The target was a DUF1828 domain-containing protein from Barnesiella.

Target sequence: MRTLKQVIIESNDDIELWSSITVWEGPRHELAIQLEFIDHDDHTRDHKITATLDRGEATLLADRLGIAPEAIPQTLFDRYGDTSNTSVPSGVEALFEEILNFILDHGARYRLIRE

Starting nanobody (numbered sequentially, not by an antibody scheme): QVQLQESGGGLVAAGGSLRLSCAASGNTSSINRMGWYRQAPGKERELVASISTAGYTNYADSVKGRFTISRDNAKNTVYLAMASLKPEDTAVYYCAARGSVFSYGDYVFGPSYDYWGQGTQVTVSS

Folding the sequences together gives this model.
Amino acid sequence: MRTLKQVIIESNDDIELWSSITVWEGPRHELAIQLEFIDHDDHTRDHKITATLDRGEATLLADRLGIAPEAIPQTLFDRYGDTSNTSVPSGVEALFEEILNFILDHGARYRLIRE
Amino acid sequence: QVQLQESGGGLVAAGGSLRLSCAASGNTSSINRMGWYRQAPGKERELVASISTAGYTNYADSVKGRFTISRDNAKNTVYLAMASLKPEDTAVYYCAARGSVFSYGDYVFGPSYDYWGQGTQVTVSS
Repeated sequence: MRTLKQVIIESNDDIELWSSITVWEGPRHELAIQLEFIDHDDHTRDHKITATLDRGEATLLADRLGIAPEAIPQTLFDRYGDTSNTSVPSGVEALFEEILNFILDHGARYRLIRE
Repeated sequence: QVQLQESGGGLVAAGGSLRLSCAASGNTSSINRMGWYRQAPGKERELVASISTAGYTNYADSVKGRFTISRDNAKNTVYLAMASLKPEDTAVYYCAARGSVFSYGDYVFGPSYDYWGQGTQVTVSS
């Protein structure tokens, strides 16, 4: 049983604004993809958005990708981990939405929760 | 409300090329992703290609290397350049669009796109 977080990307081109995408497998084999945003000048703007695929949906996604479910975090890192277009928080947010679109385009569903 | 209008379909010989266009109108600022689906007679509708406002693309394996999707964000228009066409590419091609995930609160998202065009026929003859 194990939660191993994979950082897909984090912003590095802005001192005040920071954003990151992490992916992990939960203890019940769910897949979680999380966007975090921090505004060091105004922490009332900090937030997290988490998309969760339950075990069944993560298995469906893995089958569509031709991989084992536990390989999904590394597969997403390999596909999207290039920082050349995501050095600012808005680019990280666009990549988060793209990862979610990729999941939907492969026929899986997710639940979105904002914090 | 968003409206999608396809154009550029038609009859073409095998090995030939076509370029499809899809123009979006209405509340287009809510759209993040646009793409093309196709449906051959008796078959399920399948994704051909999609592209986000940020330029991220996705292609079906059967069209990789032959089809190219592109987008003009200023015109809210996507294009599908189809080359090396085969008879099995014959289908009705539908434009589709999906809104931004950031426009929703807590929600369960499924694979269906939010908006669909009426379709344009592509026929590839032997």

All structures and binding effects here were computed, so experiments might show something different.

## V101T

The CDR3 substitution V101T was predicted to bind far worse than the starting design, which remained the incumbent. The binder's Val101 had rested against target Glu97 and Leu100, with a backbone hydrogen bond to Glu97. The variant could not be placed reliably, so there were no new contacts to compare. Threonine has nearly the shape of valine, which suggests that its hydroxyl was poorly tolerated in a nonpolar spot.

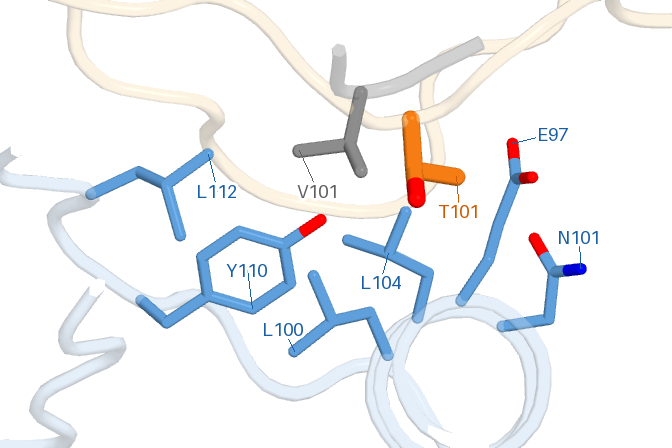
V101T, with the old side chain in gray, the new one in orange, and target residues including Glu97, Leu100 and Leu104 in blue. Only one of the repeated predictions is pictured each time, with dashes for its possible hydrogen bonds; the text counts only contacts that most of the models share.

## R98K

R98K, also in CDR3, ranked about level with the incumbent and was not kept. Like arginine, lysine hydrogen-bonded to target Asn101 and lay against Leu104, but it lacked the salt bridge to Asp105. Other CDR3 contacts rearranged along target residues Leu112 to Arg114. A long, positive side chain seemed sufficient here even without that salt bridge.

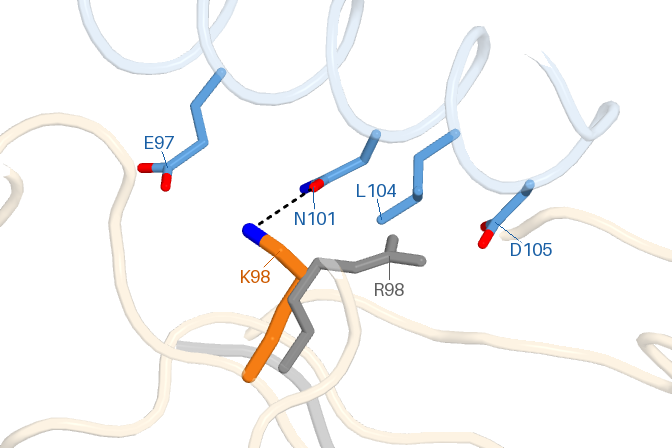
R98K beside target Glu97, Asn101, Leu104 and Asp105.

## F109R

The predicted effect of F109R was positive, and this CDR3 variant became the incumbent. Arginine retained phenylalanine's contacts with target Leu104 and Tyr110, including the main-chain hydrogen bond to Tyr110, but no longer reached Leu112. Elsewhere, binder Asn58 gained a hydrogen bond to target Arg79, while binder Asp106 lost one to the backbone of target Arg114. Arginine's aliphatic stem may have stood in for the ring, though these exchanges did not clearly explain the gain.

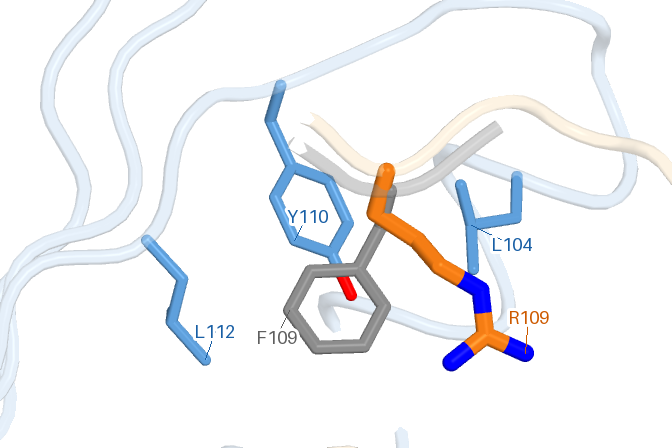
F109R with target Leu104, Tyr110 and Leu112.

## N58R

In CDR2, N58R was computed to be unfavorable. Asparagine had hydrogen-bonded to target Arg79 and Asp105 and touched the target's Phe102. Arginine kept the Phe102 contact and formed salt bridges with target Glu98 and Asp105, but brought its positive charge close to Arg79. Binder Ser50 also lost its hydrogen bond to Asp105. The repulsion and the lost bonds probably outweighed the new salt bridges.

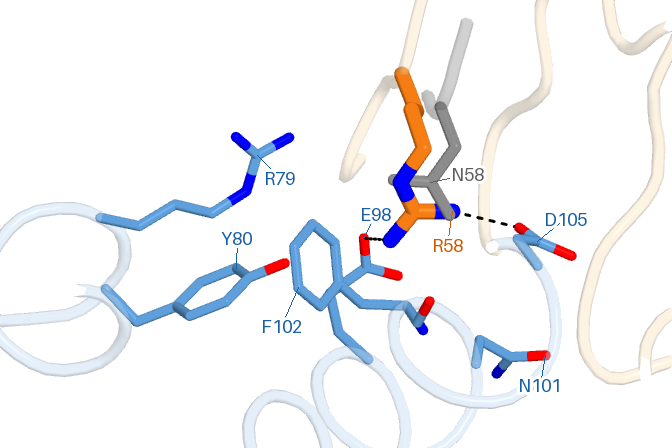
N58R among target residues including Arg79, Glu98, Phe102 and Asp105.

## V101Y

V101Y ranked far lower than the incumbent. Valine's contacts with target Glu97 and Leu100 disappeared, and tyrosine only grazed target Tyr110. The aromatic ring was probably too large for the space that valine occupied against the helix.

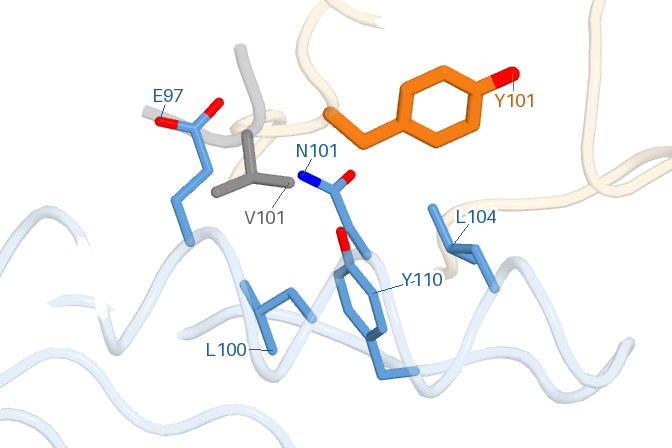
V101Y with target Glu97, Leu100, Asn101, Leu104 and Tyr110.

## F102H

With F102H in CDR3, the nanobody was predicted to bind much worse. The binder's Phe102 had nestled against target Ile49, Phe96 and Glu97 and made a backbone hydrogen bond to Arg114, whereas histidine contacted only Leu112. This largely hydrophobic patch between strand and helix seemed poorly suited to a smaller, more polar ring.

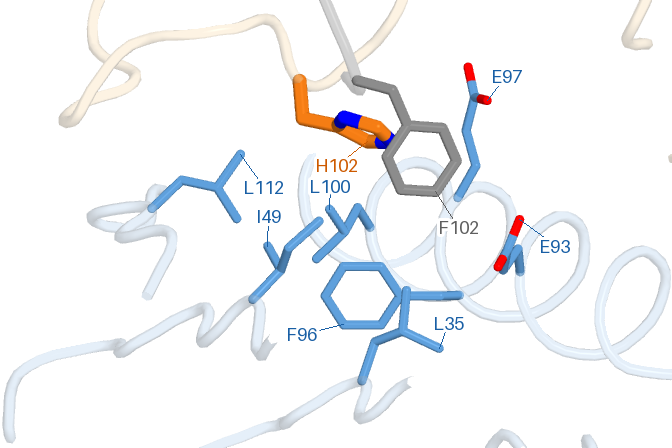
F102H among target residues including Ile49, Phe96, Glu97 and Leu112.

## G105Y

G105Y had a negative predicted effect. The binder's Gly105, in CDR3, had made slight contact with target Leu112, and tyrosine instead just brushed Tyr110. Binder Val101 gained contact with target Asn101, as did binder Tyr104 with target Leu104. The large ring found little to rest on and may have forced the loop to adjust.

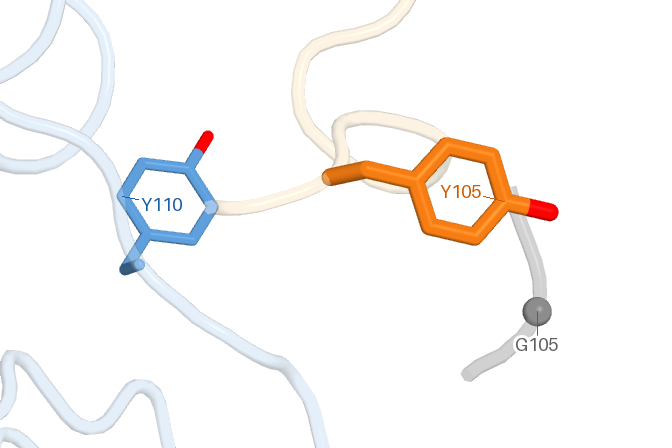
G105Y near target Tyr110, with the old binder laid onto the new pose.

## D106W

The CDR3 variant D106W ranked lower than the incumbent. Aspartate had only skimmed target Leu112, Ile113 and Arg114. Tryptophan lay against Ile49, Leu112 and Arg114 and added a main-chain hydrogen bond with Leu112. However, the binder's Arg109 now sat against the target's own Arg109, and this meeting of like charges may have cost more than the added packing supplied.

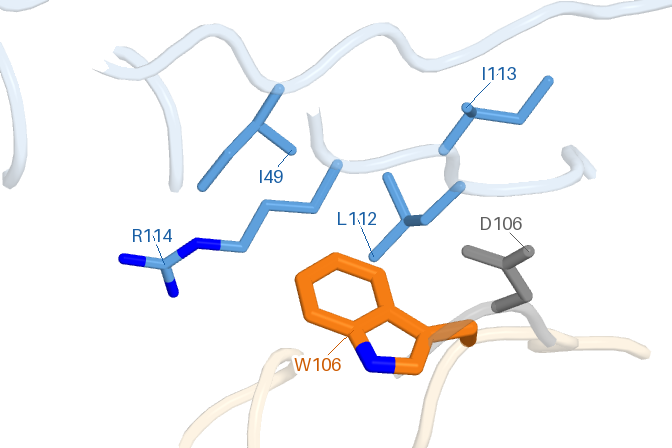
D106W beside target Ile49, Leu112, Ile113 and Arg114.

## R98Y

R98Y was computed to be strongly unfavorable. Tyrosine still hydrogen-bonded to target Asn101 and touched Leu104, but the salt bridge to Asp105 was gone. Lysine had lost that bridge at no evident cost, so the likelier causes were the removal of positive charge from an acidic neighborhood or the rigid bulk of the ring.

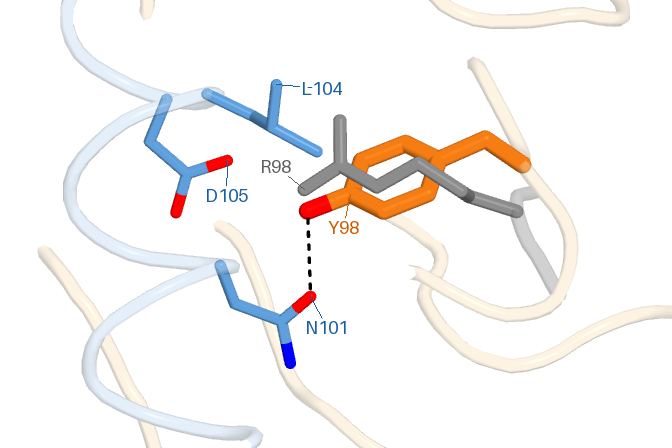
R98Y with target Asn101, Leu104 and Asp105.

## V108Y

The predicted effect of V108Y in CDR3 was neutral, and the incumbent stayed. Valine had lightly touched target Arg109, Tyr110 and Arg111, and tyrosine settled more fully against the same residues. Extra packing along this stretch appeared to be worth little.

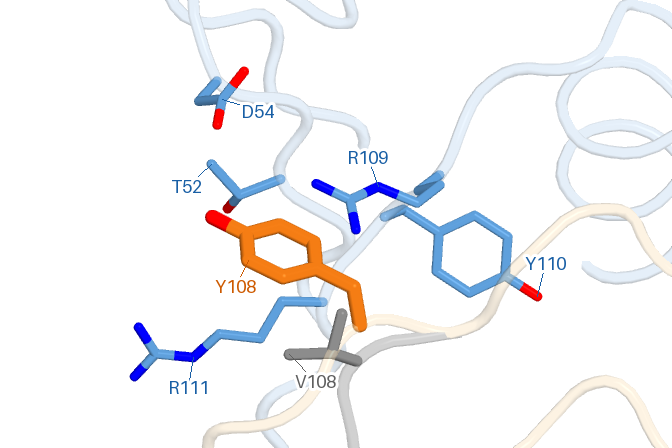
V108Y near target residues including Arg109, Tyr110 and Arg111.

## R98H

The R98H variant was predicted to bind far worse. Arginine's hydrogen bond to target Asn101, contact with Leu104 and salt bridge to Asp105 gave way to a faint contact with Asp105. Histidine is shorter and mostly uncharged at neutral pH, so this result, alongside lysine and tyrosine, pointed to a need for flexible reach and positive charge.

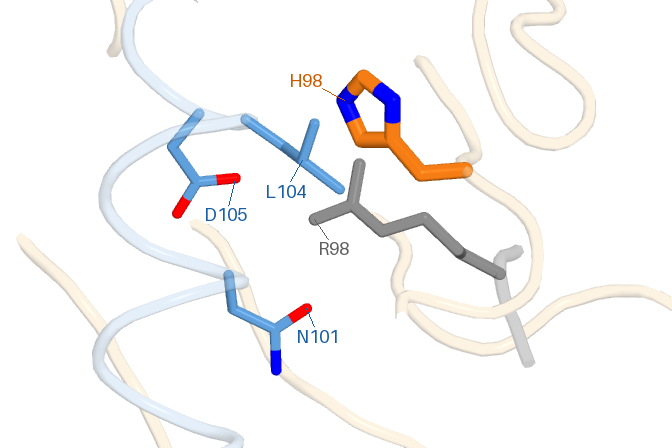
R98H beside target Asn101, Leu104 and Asp105.

## G105A

G105A was computed to be favorable and joined F109R in the incumbent. Alanine sat against target Leu112, which glycine had hardly reached. In the binder's framework, Tyr37 gained a hydrogen bond to the backbone of target Asp105, and Glu44 a salt bridge with target Arg64. Binder Tyr56 left target Glu98 and picked up Ser87. A methyl group may have fitted where tyrosine's ring could not, and may also have steadied the loop.

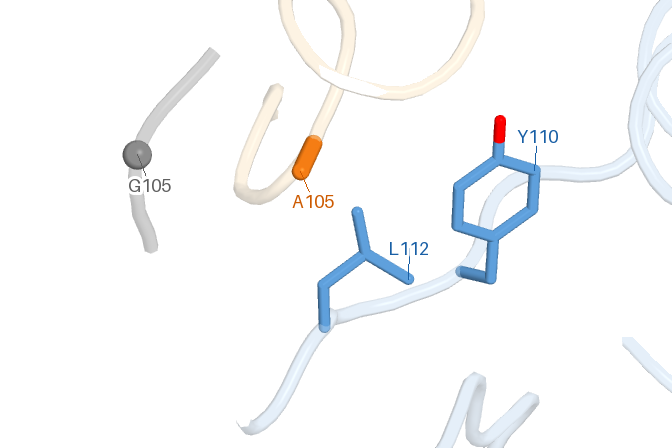
G105A near target Tyr110 and Leu112, with the old binder superimposed on the new pose.

## S112M

S112M, in CDR3, ranked about the same as the incumbent and was not carried forward. Serine had touched target Leu104 and hydrogen-bonded to its backbone. Methionine gave up the bond, kept the contact and extended to target Gly107. The added nonpolar contact plausibly offset the lost polar one.

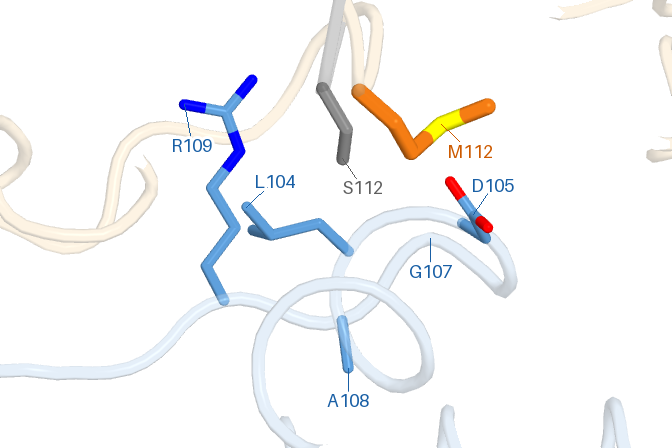
S112M with target residues including Leu104, Asp105 and Gly107.

## S50Y

For S50Y in CDR2, the predicted effect was strongly negative. Serine's hydrogen bond to target Asp105 was lost, and tyrosine made only glancing contact with Glu98. The binder shifted, separating its Tyr37 and Leu47 from target Asp105 and its Glu44 from target Arg64. New hydrogen bonds from binder Asn32 to target Glu97 and Asn101 did not compensate. There was probably no room for a ring at this position.

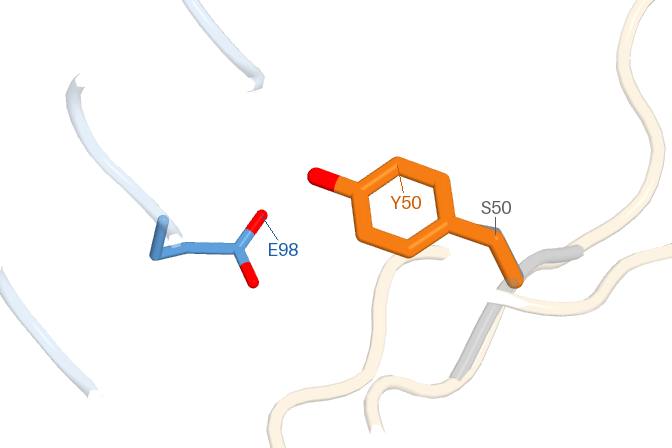
S50Y near target Glu98, with the old binder laid onto the new pose.

## V101W

V101W ranked much lower than the incumbent. Valine had been surrounded by target Glu97, Leu100, Asn101 and Leu104, with a backbone hydrogen bond to Tyr110, while tryptophan scarcely reached Glu97. The pose moved, and binder Tyr37 and Arg98 lost their hydrogen bonds to the target backbone. Together with threonine and tyrosine, this suggested a site that required both small size and nonpolar character.

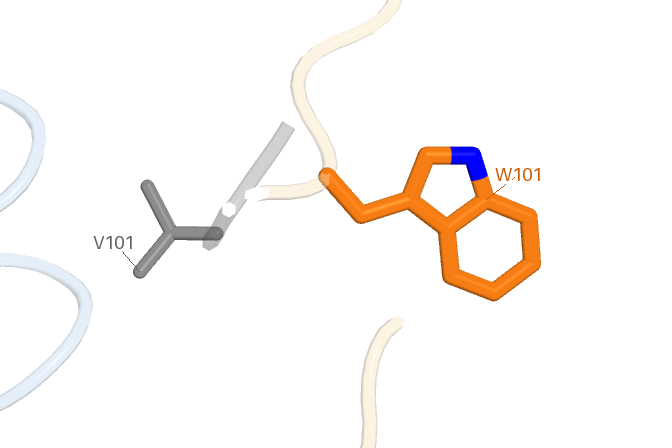
V101W with the old binder overlaid on the new pose and no target residue close enough to be drawn.

## R33N

The CDR1 substitution R33N was computed to be unfavorable. Arginine had formed salt bridges with target Glu98 and Asp105. Asparagine preserved a contact with Asn101 but offered only a hydrogen bond to Asp105 in place of the bridges. The binder also shifted, losing its Tyr37 hydrogen bond and Glu44 salt bridge. Arginine's charge and length likely helped hold it on the acidic face of the helix.

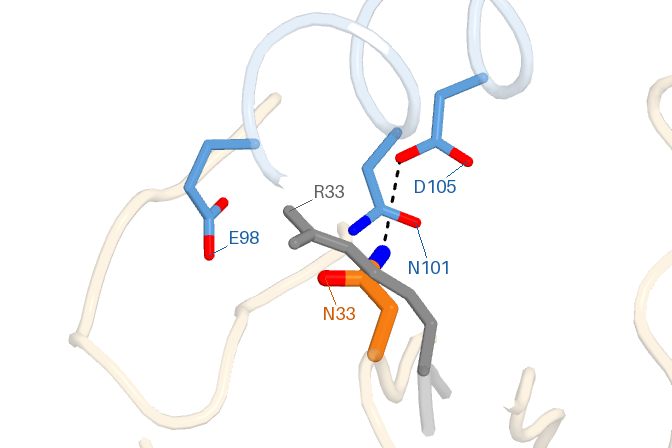
R33N with target Glu98, Asn101 and Asp105.

## Y56I

Y56I, in CDR2, was predicted to bind worse. Tyrosine had lain along the target loop at Ser87, Val88 and Pro89. Isoleucine kept only Pro89 from that loop and touched target Glu98 instead. The broad ring probably covered this surface better than a short, branched side chain.

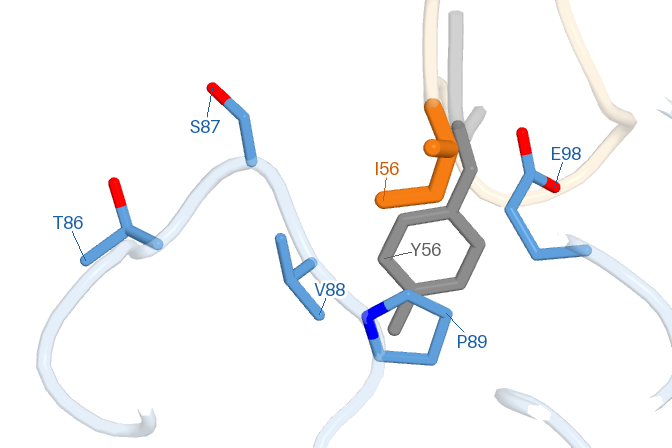
Y56I beside target Thr86, Ser87, Val88, Pro89 and Glu98.

## Final design

The best design overall was F109R/G105A. It ranked far higher than the starting nanobody, and its interface was predicted with moderate confidence.

Final sequence: QVQLQESGGGLVAAGGSLRLSCAASGNTSSINRMGWYRQAPGKERELVASISTAGYTNYADSVKGRFTISRDNAKNTVYLAMASLKPEDTAVYYCAARGSVFSYADYVRGPSYDYWGQGTQVTVSS

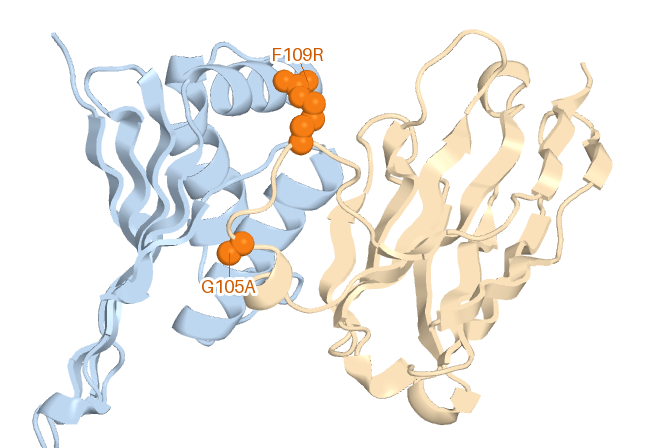
The whole final complex, with the target in pale blue, the binder in pale orange and the F109R/G105A side chains as orange spheres.

## What the predictions favored

The predictions favored a binder that met the target helix from Glu97 to Asp105 with positive charge and hydrogen bonds. That meant arginine at binder position 33, arginine or lysine at 98, and the small polar Ser50 and Asn58 beside target Asp105. The nonpolar part of the interface rested on the binder's compact Val101 against the helix and its Phe102 against target Ile49 and Phe96, and every replacement tried at either position carried a large predicted penalty. Tyrosine was preferred to isoleucine at binder position 56, alanine to glycine at 105, and arginine to phenylalanine at 109.

The predictions argued against large rings at binder positions 50, 98, 101, 105 and 106, added polarity at 101 or 102, and removal of the positive charge at 33 or 98. Variants that brought an arginine close to target Arg79 or Arg109 also ranked lower. Larger side chains at binder positions 108 and 112 added contact but no predicted benefit.